Fitting a two-helix minibinder to an Rrf2 family regulator

How does a small protein grip a surface where greasy side chains sit among charges of both signs? It has to cover the nonpolar patches while leaving the polar groups with partners or access to water. That is the problem at this largely helical site on an Rrf2 family transcriptional regulator from Pseudomonadota. All the complexes here are models, and the binding outcomes drawn from them are predictions, not measurements.

Target sequence: MRLTTFTDYTFRVLIYLGLHPDTLATVGELADCYDISRNHLTKVVHYLGQNGYIETLRGKGGGIKLALKPEVIQIGVLVRDTEKNSLLVECFSMEQCHCKIVPACRLTGILLEAQQAFFQVLDRYTLNDLIQDRTKLEALLTIKS

Starting binder sequence: GREELERYFREYQGYSEASRKLSRAAQRLGHKDEEKVERLVEEARRMQRLADRAMDEFIKLLQ

The binder has 63 residues, forming two helices joined by a loop. Each step makes changes to the reference, meaning the best design so far. Changed residues always belong to the binder, and the partners they touch belong to the target.

Step 1. F9L/H31W/I59V alters three contacts: Phe9 with target Phe92 and Met94, loop residue His31 with Ala67 and Leu68, and Ile59 with Gly109, Leu112 and Glu113. Predicted binding is sharply reduced. Trp31 adds contacts with Leu66 and Lys69, but Leu9 loses Phe92 and Val59 loses Glu113. Thinner packing may outweigh the gain, though no single change can be blamed.

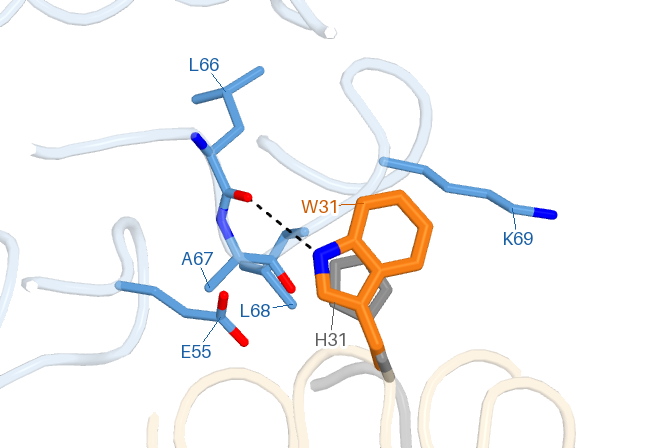
H31W beside target Leu66 through Lys69, with the old side chain gray, the new one orange and target residues blue. Here and below, any dashes link polar atoms that lie close in one sampled model; the description keeps to bonds found in a majority of the models.

Step 2. H31R replaces the histidine that packs against target Ala67 and Leu68 and hydrogen bonds to the Ala67 backbone. The change is predicted to be neutral. Arg31 only grazes Leu66 and Ala67, suggesting that the histidine's contacts are dispensable.

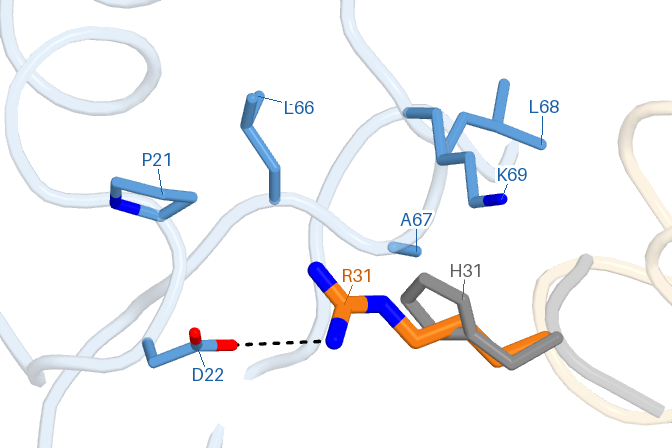
H31R with target Leu66, Ala67, Leu68 and Lys69.

Step 3. In L5I/R20N/E34G, Leu5 starts against target Met94, Arg20 brushes Asp81, and Glu34 forms a salt bridge with Lys69. The trio is predicted to destabilize the complex severely. Ile5 keeps Met94, but Asn20 and Gly34 have no lasting partners, and binder Met55 and Phe58 come off target Leu112. The lost charge pair and glycine's weak helix preference could both contribute.

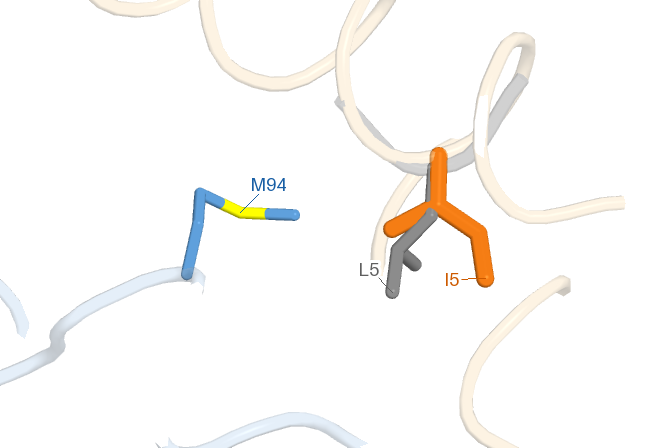
L5I next to target Met94.

Step 4. H31Y puts a larger ring where histidine meets target Ala67 and Leu68. Predicted binding is essentially unchanged. Tyr31 covers both, reaches Lys69 and hydrogen bonds to the Leu68 backbone, so extra contact here need not bring a gain.

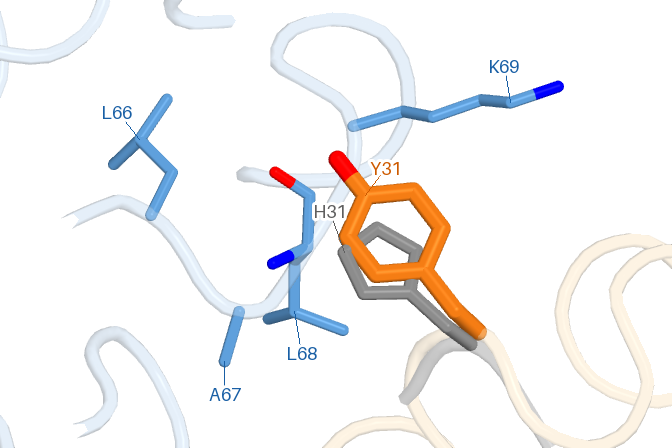
H31Y alongside target Leu66 through Lys69.

Step 5. I59A trims the second-helix isoleucine lying across target Gly109, Leu112 and Glu113. This is predicted to diminish binding. Ala59 reaches only Gly109, and new contacts from binder Leu62 and Gln63 do not compensate. A methyl group is probably too small to cover this stretch of target helix.

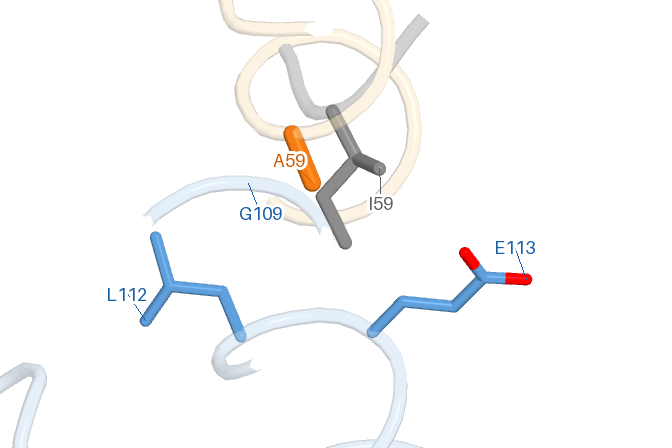
I59A facing target Gly109, Leu112 and Glu113.

Step 6. F9W/V37G/D56L changes Phe9, which rests on target Phe92 and Met94, Val37, which rests on Val72, and Asp56, which hydrogen bonds to Gln116. The set is predicted to be strongly deleterious. Trp9 adds Val89, but Gly37 leaves Val72 and Leu56 cannot form the hydrogen bond. Several other packing contacts vanish too, perhaps because glycine loosens the second helix.

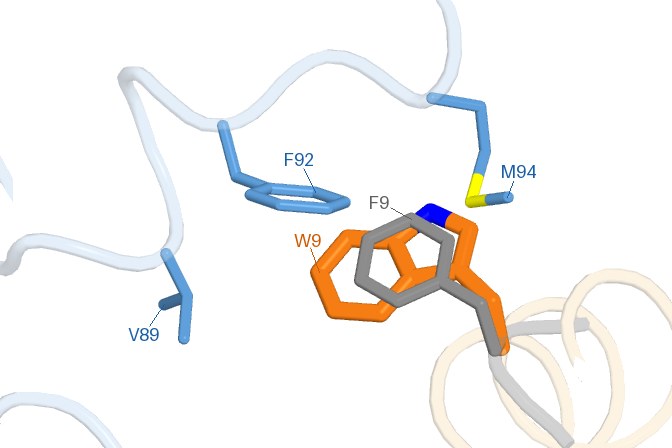
F9W with target Val89, Phe92 and Met94.

Step 7. L5I/Q48R/I59V replaces Leu5 at target Met94, Gln48 at Arg80, and Ile59 at Gly109, Leu112 and Glu113. Predicted binding stays about level. Ile5 scarcely reaches Met94, Val59 keeps only Glu113, and Arg48 lies against Arg80. The changes could each matter little, or their effects could cancel.

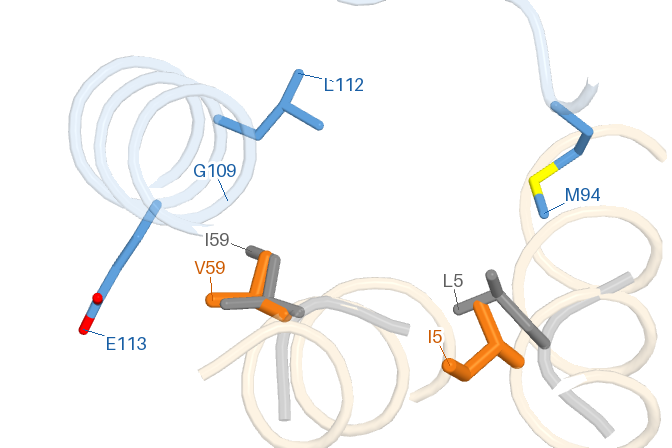
I59V and L5I with target Met94, Gly109, Leu112 and Glu113.

Step 8. R2M/E6I/R45S swaps out three charged residues: Arg2 skims target Met94, Glu6 packs on it, and Arg45 leans on Gln74. Together they are predicted to destabilize the complex. Met2 and Ile6 make only glancing contacts, while Ser45 trades packing for a hydrogen bond to Gln74. The long original side chains may simply cover the surface better.

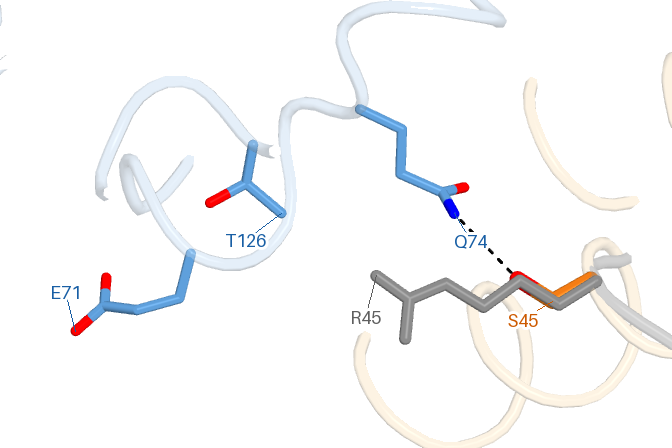
R45S near target Glu71, Gln74 and Thr126.

Step 9. R45P changes only the mid-helix arginine resting on target Gln74. It is predicted to diminish binding greatly. Pro45 hardly meets Gln74, and distant binder His31 loses Ala67 and Leu68. Proline lacks the backbone NH that a helix needs, so a distortion may spread along the binder.

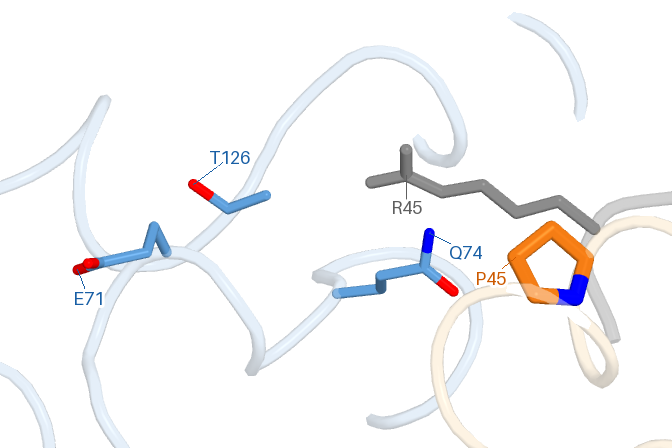
R45P with target Glu71, Gln74 and Thr126.

Step 10. Q48R, now alone, replaces the glutamine packed against target Arg80. It is predicted to boost binding and becomes the reference. Arg48 still packs on Arg80, despite their like charges. Arginines can stack their flat ends, but the contacts do not really explain the gain. The result suggests that L5I and I59V together offset this benefit in step 7.

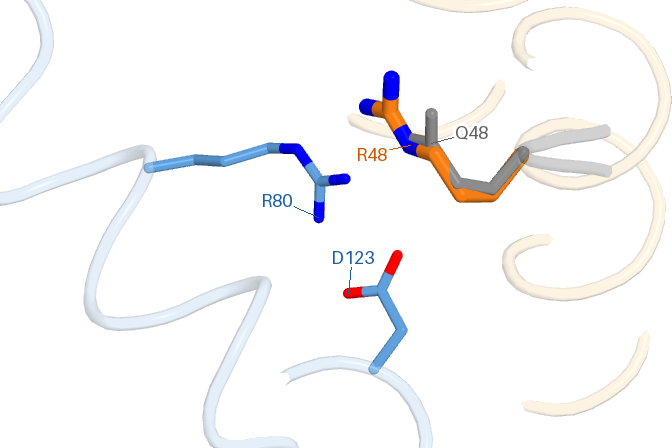
Q48R beside target Arg80 and Asp123.

Step 11. Q27R lengthens a first-helix residue that hydrogen bonds to target Tyr53 and packs on Tyr53 and Leu68. Predicted binding is improved, and the change joins Q48R in the reference. Arg27 keeps those contacts while adding packing on Gly52, a hydrogen bond to the Asn51 backbone and a salt bridge with Asp81. Its reach and positive charge likely suit this cluster of oxygen atoms.

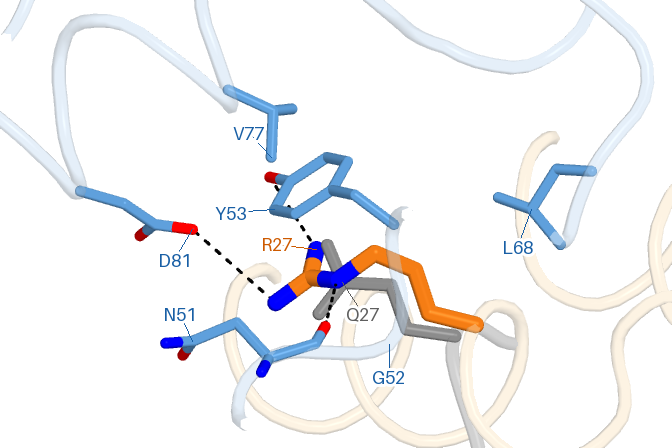
Q27R among target Asn51, Gly52, Tyr53, Leu68 and Asp81.

Step 12. L5I/R48H/I59L changes Leu5 at target Met94, Arg48 at Arg80, and Ile59, here touching Leu112 and Glu113. The combination is predicted to be highly deleterious. Ile5 holds Met94 and His48 hydrogen bonds to Arg80, but Leu59 exchanges Leu112 for Gly109. Binder Phe58 also loses Leu112, and binder Arg2 loses hydrogen bonds to the target backbone. Uncovering Leu112 and giving up Arg48 are both plausible costs.

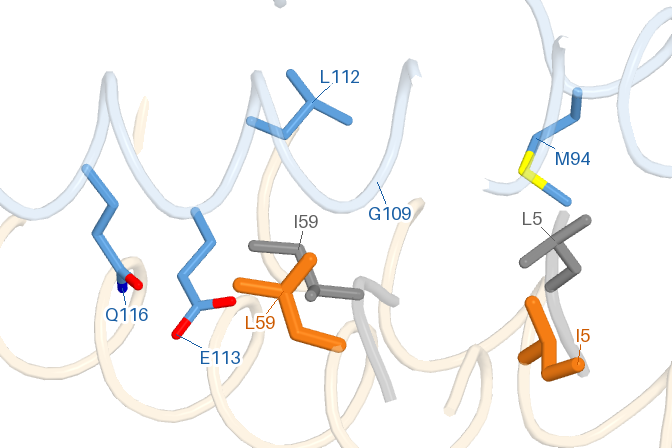
I59L and L5I with target Met94, Gly109, Leu112 and Glu113.

Step 13. S23N enlarges a first-helix serine that just brushes target Val77. Predicted binding barely moves. Asn23 packs on Val77 and hydrogen bonds to Gln74, a bond that may merely replace one with water.

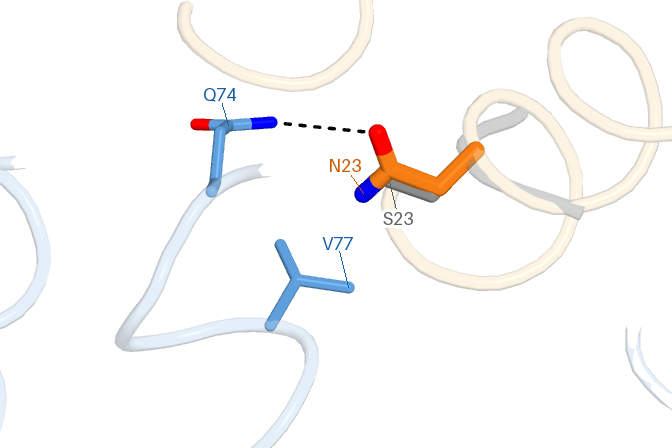
S23N near target Gln74 and Val77.

Step 14. S23H tries a ring in place of the same serine, at the fringe of target Val77. This is predicted to be neutral. His23 packs on Val77, while binder Arg2 loses its hydrogen bonds to the backbone of target Met94 and Cys97. Neither difference appears decisive.

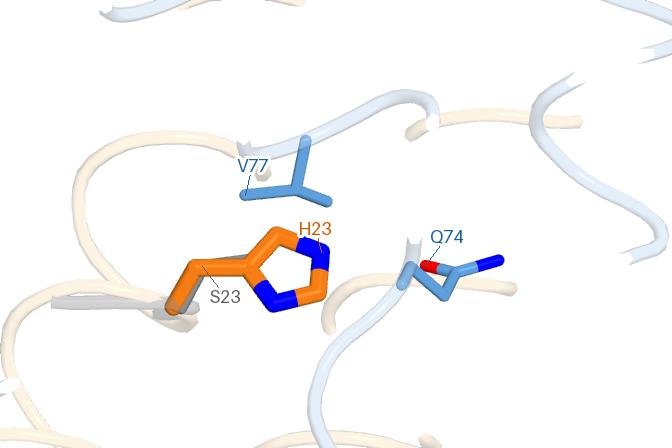
S23H with target Gln74 and Val77.

Step 15. E3A/H31F/D56S changes Glu3, which has no regular target partner, His31 at Ala67 and Leu68, and Asp56 at Gln116. The set is predicted to stabilize the complex, and all three enter the reference. Ala3 stays out of contact, Phe31 loses the backbone hydrogen bond but spans Ala67, Leu68 and Lys69, and Ser56 keeps the bond to Gln116. Shedding two negative charges may help near an acid-rich site. Tyrosine covered the same residues without benefit, so Phe31 cannot simply take the credit.

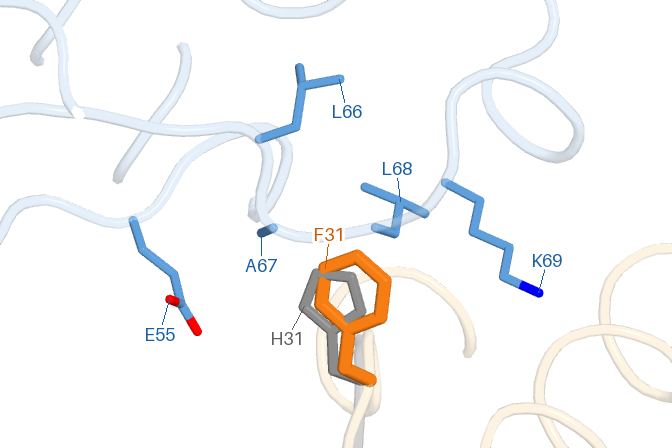
H31F against target Leu66 through Lys69.

Step 16. S23F puts a bulky nonpolar group where serine now grazes target Gln74 and Val77. No real change in binding is predicted. Phe23 packs on both, but as with asparagine and histidine, filling this space seems to earn little.

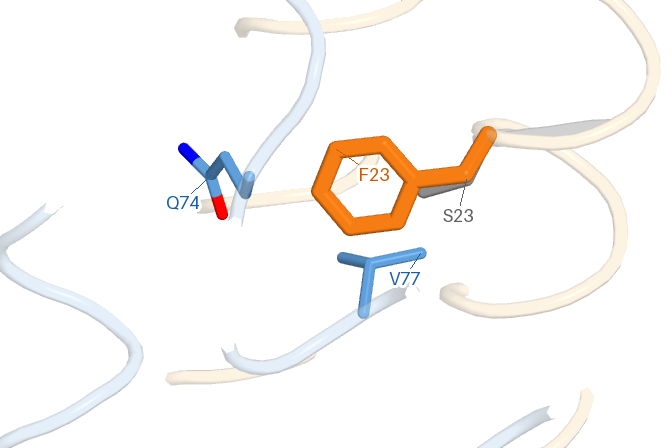
S23F beside target Gln74 and Val77.

Step 17. L5V/V37S/Q63E alters Leu5 on target Met94, Val37 on Val72, and the terminal Gln63, which hydrogen bonds to Glu113. Predicted binding is reduced. Val5 and Ser37 lose their partners, binder Phe58 slips off Met94, and Glu63 sits near the like charge of Glu113. Lost packing and repulsion probably share the blame.

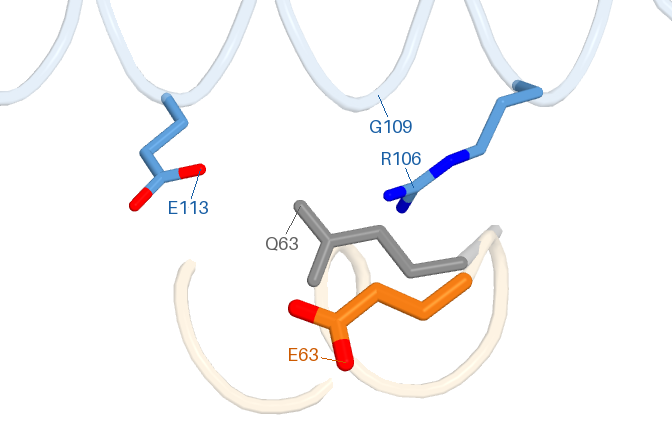
Q63E near target Arg106, Gly109 and Glu113.

Step 18. F9M replaces the ring now touching target Val89, Phe92 and Met94. The swap is predicted to be neutral, so the reference stands. Met9 gives up Val89 but holds the other two, suggesting that a long, flexible nonpolar chain can stand in for the ring.

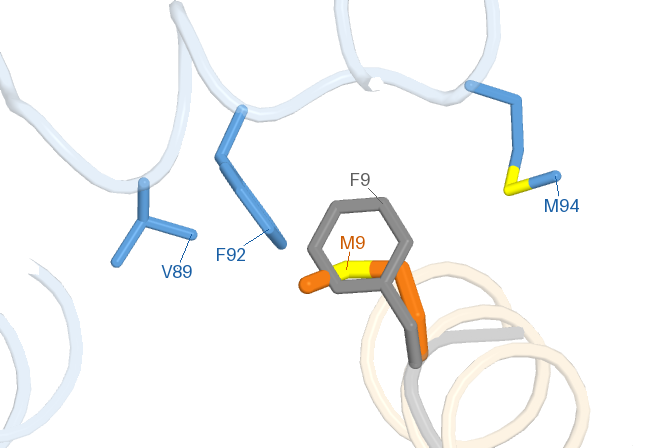
F9M with target Val89, Phe92 and Met94.

The best design comes from step 15 and carries E3A/Q27R/H31F/Q48R/D56S. Its predicted binding is greatly improved over the start, and its interface is modeled with confidence.

Final binder sequence: GRAELERYFREYQGYSEASRKLSRAARRLGFKDEEKVERLVEEARRMRRLADRAMSEFIKLLQ

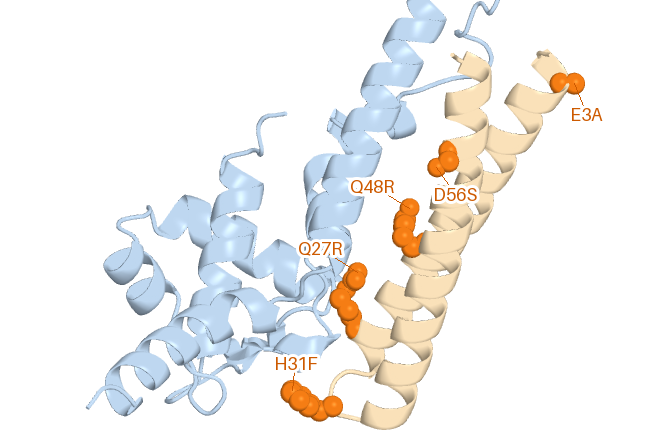
The whole final complex, with the target pale blue, the binder pale orange and side chains that differ from the start as orange spheres.

What does this target want? The predictions favor sizable nonpolar side chains over its Phe92, Met94 and Leu112, supplied by binder Leu5, Phe9, Met55, Phe58 and Ile59, with methionine tolerated at position 9. They also favor arginine at binder position 27, reaching target Tyr53 and Asp81, and at position 48, beside target Arg80.

Evidence from combined changes, which is less direct, supports keeping binder Val37 on target Val72, Glu34 paired with Lys69, and a hydrogen-bonding residue at position 56 for Gln116. Binder positions 23 and 31 accept varied side chains. The models argue against alanine at 59 and proline at 45 and, more tentatively, against glycine in the second helix or an acid facing target Glu113.